# Substitutions in a minibinder against a TIGR02301 family protein

The binder covers a mostly helical surface of a TIGR02301 family protein from *Cohaesibacter*, where aromatic and aliphatic side chains lie among charged ones. All structures and outcomes here are computed rather than measured, with binding effects predicted from modelled interfaces.

Target sequence: MPNLRPILTFNAKASAFLLIMTAAFCLSPLPGRAADNNLPPYEQNLRRLSSIVGALMYLDPLCNGSDPKDWYFQMAALLEAENADDARARQLKDHFNKSYLAYSKTYRSCNDQARKATRLYHTEGQSLLATLKLKHAR

Starting binder sequence: QKRKSGRTYKEVFKLLLEAHLNGKSSEEAKKVSKEEIRELKKASSKFFEGPAPEYSEEELKEIAE

The predicted pose of the binder on its target:
């Protein structure tokens, strides 16, 4: 019964498998889906963009040295650009604030997961912003 | 509000955010004047007055996983 071989050889492969599975799971950086899928697609995209700006207000300074005040300004500018009323502004700000706080408690340094999340959010943010240029979706 | 710029706040916002999302410096945002930025900052400052909301650890865990 070769009980020693699985212990000696599979530890290295099991460790690599666990790292890959953990990285893939942690690299799903979506902070959760929108709270209510009954919203018009434009509003769902704004809520997602607000969450991305919140995440980047923490991650981008951490990994790329940007100024968090610039990201804060981008969120305020979004609300003004959309002429958000009080109720709508509160909803978008909640997505921004919760995302910022969640990432600030999750990542203490710019490790590989934080760096990948930062890159993925830049790409998704660009895609969402291009959607806002269409102006036909509400 | 200045008549010199013809751009809406939505257009200015999109140019600024696009630059930052591309990792670009203020040089790439030079399509936007300092006056347009100043006006948008002033107009938008109202949205972040007052105390920040408090969130429970459980609410934040739902967002972060």
């Amino acid at each position: 019964m070769p009980n020693l071989r699985p212990i000696l050889t599979f530890n290295a492969k099991a460790s690599a498998f666990l790292l890959i599975m953990t990285a893939a799971f942690c690299l799903s950086p979506l902070p959760g889906r929108a709270a209510d899928n009954n919203l018009p697609p434009y509003e769902q995209n704004l809520r997602r963009l607000s969450s991305i700006v919140g995440a980047l207000m923490y991650l981008d300074p951490l990994c790329n040295g940007s100024d968090p005040k610039d990201w804060y300004f981008q969120m305020a500018a979004l609300l003004e650009a959309e002429n958000a009323d009080d109720a709508r502004a509160r909803q978008l700000k909640d997505h921004f604030n919760k995302s910022y706080l969640a990432y600030s408690k999750t990542y203490r340094s710019c490790n590989d997961q934080a760096r990948k999340a930062t890159r993925l959010y830049h790409t998704e943010g660009q895609s969402l912003l291009a959607t806002l240029k269409l102006k036909h979706a509400r | 509000q200045k008549r010199k710029s013809g751009r809406t706040y939505k257009e200015v916002f999109k140019l600024l955010l696009e630059a930052h999302l591309n990792g670009k410096s203020s040089e790439e945002a030079k399509k936007v004047s300092k006056e347009e930025i100043r006006e948008l900052k002033k107009a938008s400052s109202k949205f972040f007055e007052g105390p920040a909301p408090e969130y429970s650890e459980e609410e934040l865990k739902e967002i972060a996983e």

The three-helix starting binder is the first running best, and each design is built from, and compared with, the running best. Residues belong to the binder unless identified as the target's.

## L17G and L40R

What happens when two leucines become glycine and arginine? The design ranks far worse. L17 in helix 1 lay against target L49, Q74 and L129, and L40 in helix 2 against target F73, A77 and E80. The variant cannot be placed reliably, so lost nonpolar packing is only a plausible explanation.

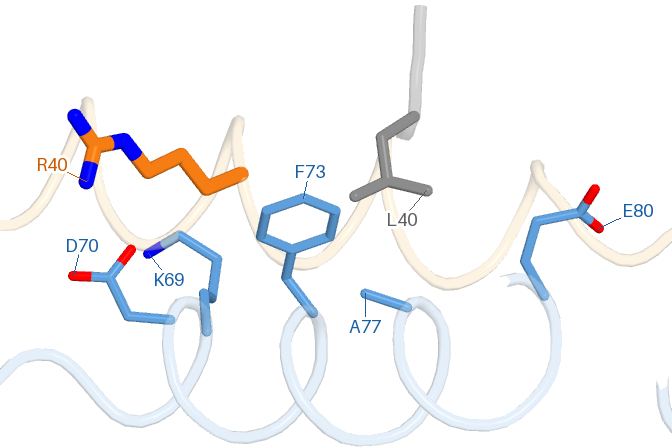
L40R laid onto the earlier pose, with the old side chain gray, the new one orange, and target residues including F73, A77 and E80 blue. Dashes in these pictures mark polar contacts in a single prediction; the discussion ignores those that don't recur across predictions.

## S26I and E62D

How does the binder fare with a loop isoleucine and a shorter acid in helix 3? The predicted effect is positive, and both substitutions carry forward. S26 had no consistent partner, whereas I26 rests against target D70 and F73. Neither residue at 62 makes a lasting contact, so the added packing is the likelier cause, though it is not isolated.

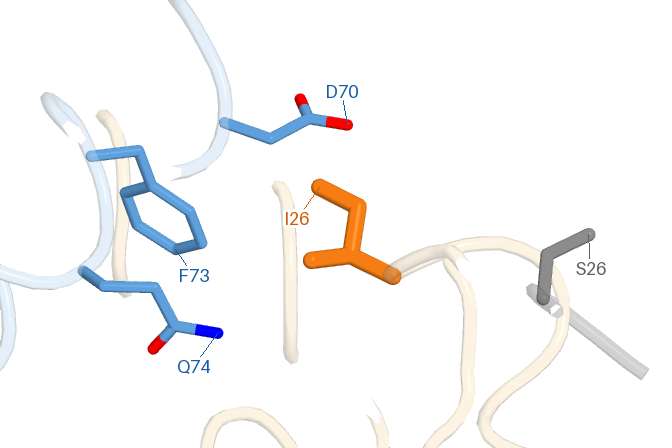
S26I near target D70, F73 and Q74, with the old binder laid onto the new pose.

## K14W and K41I

What follows from making two lysines hydrophobic? The calculation strongly disfavors it. W14 still touches target L129 and L132 and adds target K133, but loses lysine's hydrogen bond to the target L132 backbone. Position 41 stays against target F73. The missing bond and an accompanying shift in pose may both contribute.

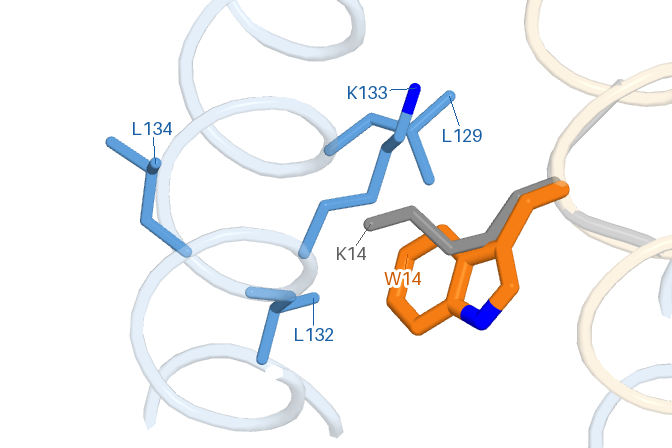
K14W beside target L129, L132, K133 and L134.

## E11V and L16V

How do two valines suit helix 1? They are computed to be highly unfavorable. Position 11 loses target L134, and position 16 loses target F73 and a backbone hydrogen bond to target Q74, though it touches that glutamine. The binder also shifts. Valine's short reach and modest helix propensity could both matter.

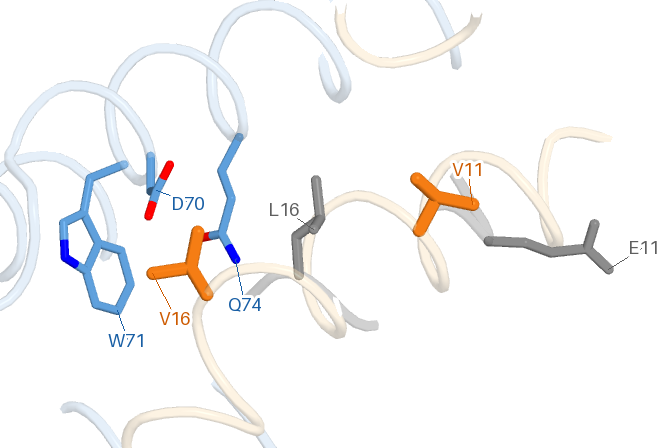
L16V and E11V with target D70, W71 and Q74, the old binder overlaid on the new pose.

## Y9R and L40Y

Where does a design with arginine at 9 and tyrosine at 40 rank? It ranks far worse, even though R9 adds a salt bridge to target E80. Y40 keeps target F73 and A77 but loses target E80, and nearby I37 and A43 lose contacts too. The larger ring may disturb how helix 2 sits.

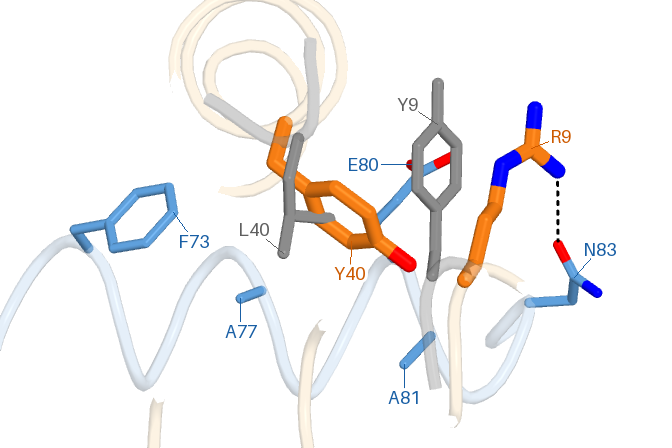
L40Y and Y9R with target F73, A77 and E80.

## Y9G and I26Y

What if tyrosine is removed at 9 and introduced at 26? The predicted effect is large and negative. Glycine gives up the contact with target E80. Y26 keeps target F73 and hydrogen-bonds to target Q74, but leaves target D70, while L16 and H20 lose their own bonds to that glutamine. Either substitution could be responsible.

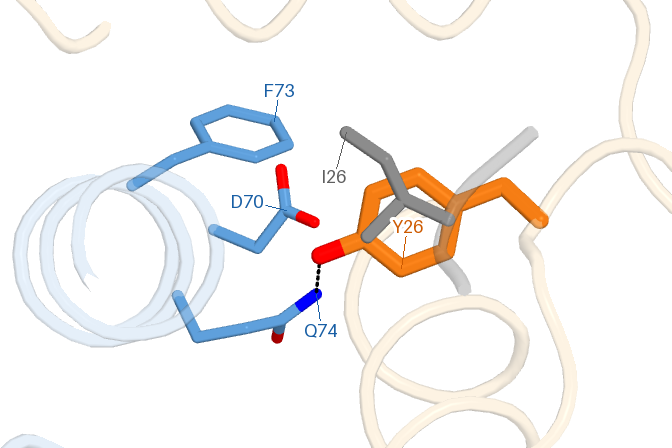
I26Y beside target D70, F73 and Q74.

## K46I and E59D

How does the calculation treat isoleucine at 46 with aspartate at 59? It disfavors the pair. Two salt bridges disappear: K46 to target E80, and E59 to target K98. Isoleucine has no charge, and the shorter aspartate only grazes its lysine partner. This design alone cannot separate the two losses.

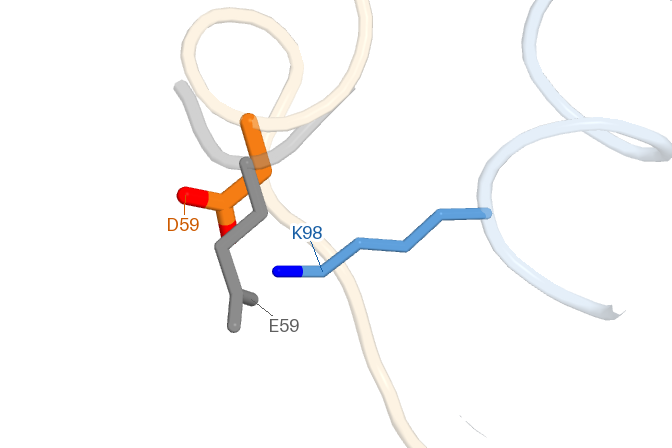
E59D next to target K98.

## I63Y

Does an aromatic ring at 63 alter the ranking? The design ranks about the same, so I63 stays. Tyrosine keeps isoleucine's contacts with target K98 and S99, and trades target A102 for packing and a hydrogen bond with target H95. The exchange appears roughly even.

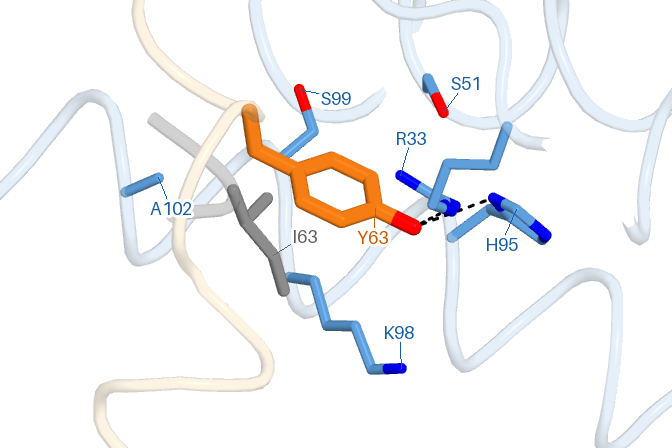
I63Y among target H95, K98, S99 and A102.

## E59R

What does reversing the charge at 59 do? The predicted effect is about neutral, and the running best stands. The salt bridge to target K98 vanishes, the pose moves, and arginine finds no regular partner. That bridge seems dispensable, which points toward K46I as the costlier half of the earlier pair.

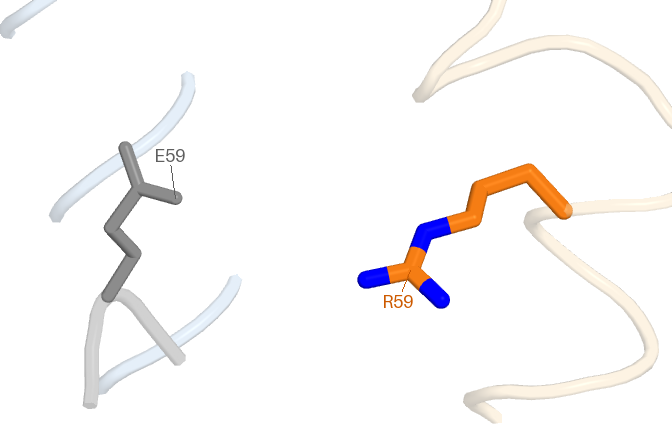
E59R, with the old binder laid onto the new pose and no target residue near enough to draw.

## K10M and Y55R

How do methionine at 10 and arginine at 55 fare? Together they are computed to be unfavorable. M10 retains packing but loses a salt bridge to target E82 and hydrogen bonds to target Y42 and the target K133 backbone. R55 gives up tyrosine's contacts with target D94, N97, K98 and L101, and the binder shifts. Both losses are plausible causes.

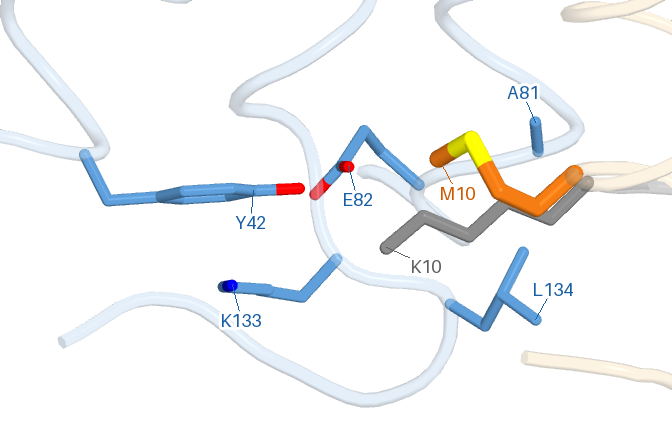
K10M with target Y42, A81, E82, K133 and L134.

## L17E and I63Y

What happens when glutamate at 17 accompanies I63Y? The design ranks far worse, and no dependable binding arrangement emerges. Since I63Y alone makes little difference, L17E is the probable cause. A carboxylate would be poorly suited to leucine's place against target L49 and L129, because burying an unpaired charge is costly.

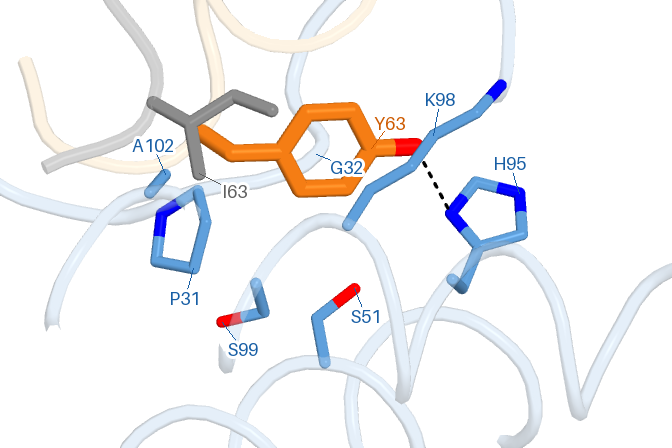
I63Y with target H95, K98, S99 and A102.

## L21S and E27Y

How does serine at 21 work with tyrosine at 27? The combination is strongly disfavored by the calculation. L21 nestled against target W71, G125 and Q126, whereas S21 touches only target H122 in an altered pose. Y27 removes a negative charge near target D70, but any relief is apparently outweighed by lost packing.

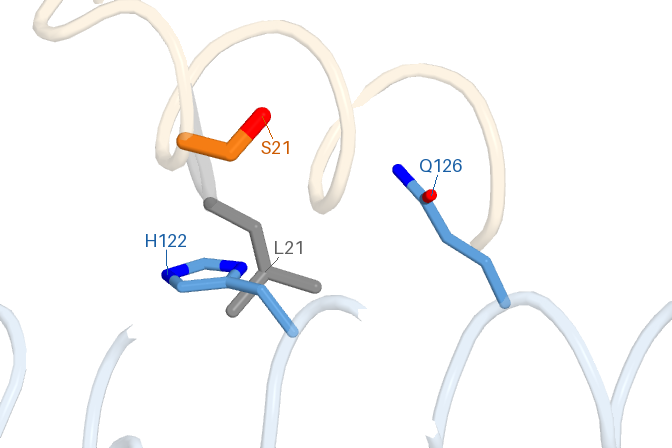
L21S near target H122 and Q126, the old binder overlaid on the new pose.

## L21F

What about phenylalanine at the same position? The ranking is essentially unchanged, and leucine is retained. The ring keeps leucine's packing partners and reaches others, including target L49, I52, L56 and L129, while a backbone hydrogen bond to target H122 is lost. There seems to be room here, but extra contacts need not improve predicted binding.

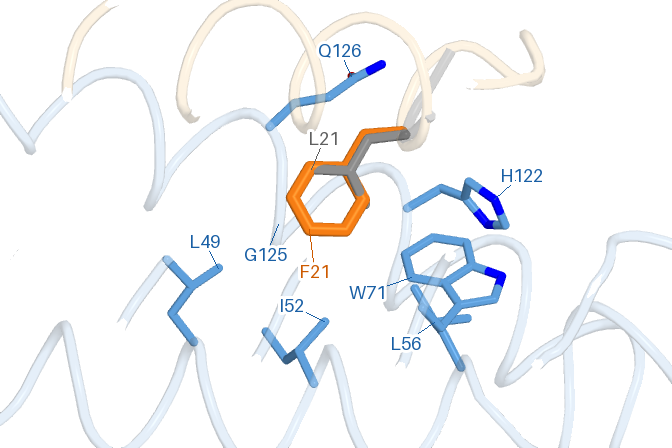
L21F among target L49, I52, L56, W71 and Q126.

## L40V and D62L

What comes of shortening residue 40 and making residue 62 nonpolar? The predicted effect is strongly negative. V40 still meets target F73 and A77, but both it and S44 lose target E80. Position 62 remains off the interface. These modest contact changes do not fully explain so large a drop.

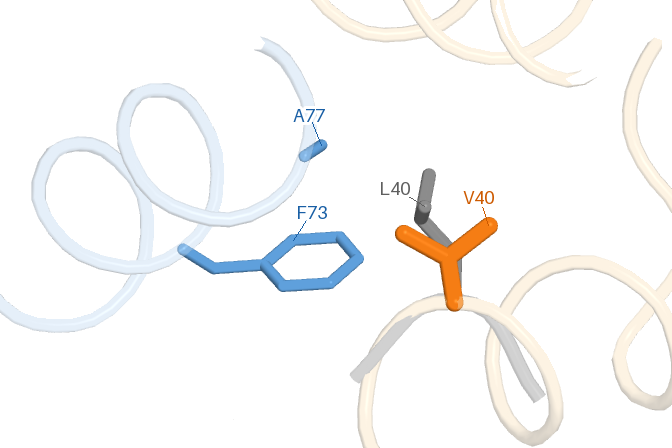
L40V beside target F73 and A77, with the old binder laid onto the new pose.

## L16F and E65L

How do a ring at 16 and a terminal leucine compare with the running best? They rank far worse. F16 touches target F73 and Q74 but lacks the earlier backbone hydrogen bond to the latter, and residue 65 has no steady partner before or after. The binder moves and I26 loses target F73, perhaps through crowding by the ring.

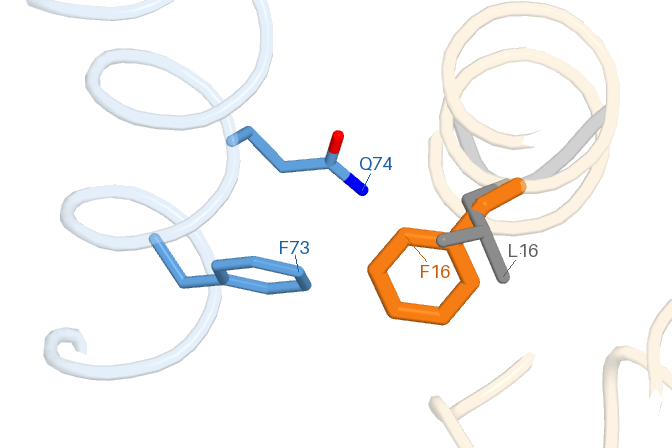
L16F against target F73 and Q74.

## P51L

What does replacing a loop proline with leucine do? The substitution is computed to be favorable and joins the running best. P51 made no lasting contact, while L51 settles against target Y72, M75, K93 and F96. The pose adjusts, with F48 losing target M75 and L40 losing target E80. Leucine probably helps by covering this largely nonpolar patch, and removing proline may also free the backbone.

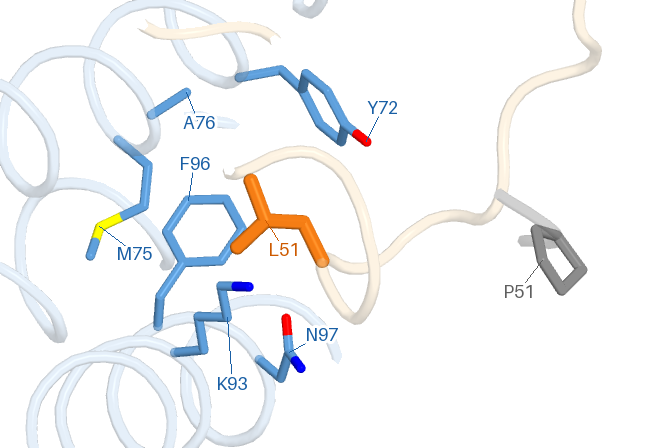
P51L with target Y72, M75, K93 and F96, the old binder overlaid on the new pose.

## Q1S and F13N

What is the effect of serine at 1 and asparagine at 13? The calculation has no clear preference, so neither is kept. N13 holds phenylalanine's contacts with target A77 and A81 but loses target L78, and residue 1 stays unengaged. The contacts do not explain why losing the ring is tolerated.

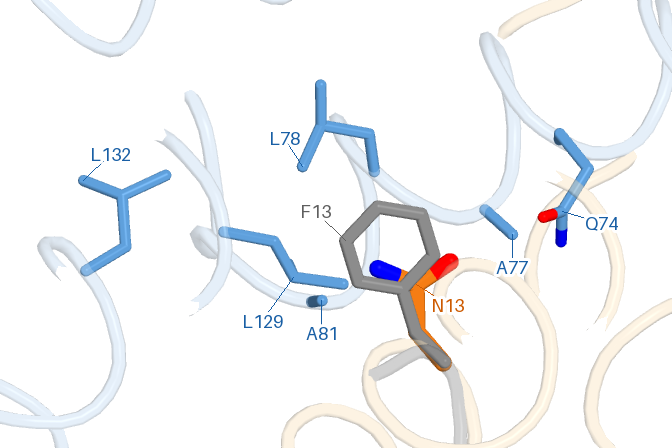
F13N near target Q74, A77, L78 and A81.

## R3L and H20L

How do leucines at 3 and 20 fare? They are favored by the calculation, and both carry forward. L20 keeps histidine's packing against target D70 and W71 and replaces its hydrogen bond to target Q74 with packing. Residue 3 has no consistent contact in either form, although Q1 now hydrogen-bonds to target N83. A better fit at 20 is plausible, but neither substitution is tested alone.

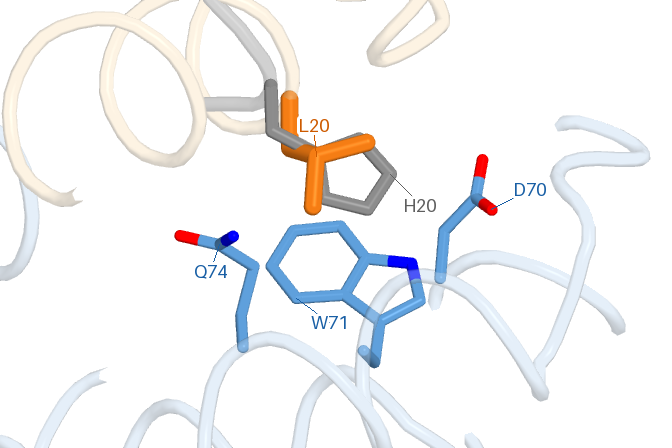
H20L beside target D70, W71 and Q74.

## What this target wants from a binder

The overall best design carries R3L, H20L, S26I, P51L and E62D, and it ranks far better than the start, with a confidently predicted interface.

Final binder sequence: QKLKSGRTYKEVFKLLLEALLNGKSIEEAKKVSKEEIRELKKASSKFFEGLAPEYSEEELKDIAE

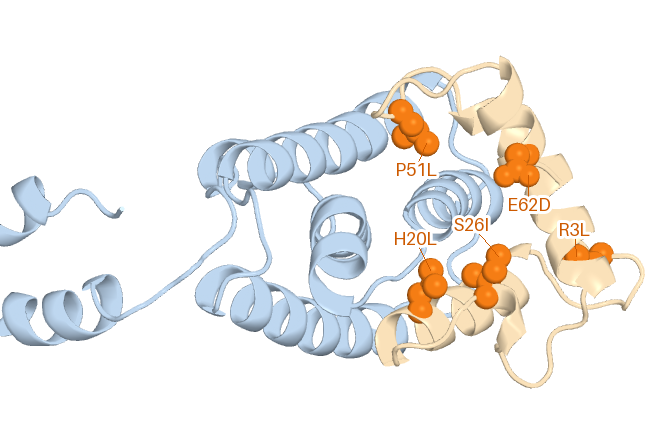
The whole final complex, with the target pale blue, the binder pale orange, and side chains that differ from the start as orange spheres.

The predictions favor a nonpolar face on helix 1: leucines at 16, 17, 20 and 21, covering the region around target L49, W71, F73 and L129, with phenylalanine tolerated at 21. On helix 2, they favor keeping L40 against target F73 and A77; F47 and F48 extend that face but are never varied. Hydrophobic loop residues are favored too, with L51 at target Y72, M75 and F96 the clearest case, and I26 at target F73 a likely one.

Around this core, the predictions support retaining Y9 and K46 at target E80, K10 at target E82, and K14 at the target L132 backbone. Helix 3 seems less demanding: it tolerates single substitutions at 59 and 63 while beside target K98, and lies against target K69 and Y72 in the final model.

The predictions disfavor designs with glycine or glutamate at 17, serine at 21, valine or phenylalanine at 16, or arginine, tyrosine or valine at 40, as well as those making the lysines at 10, 14 or 46 nonpolar. Each of these comes with a second substitution, so the preferences at individual positions remain inferences.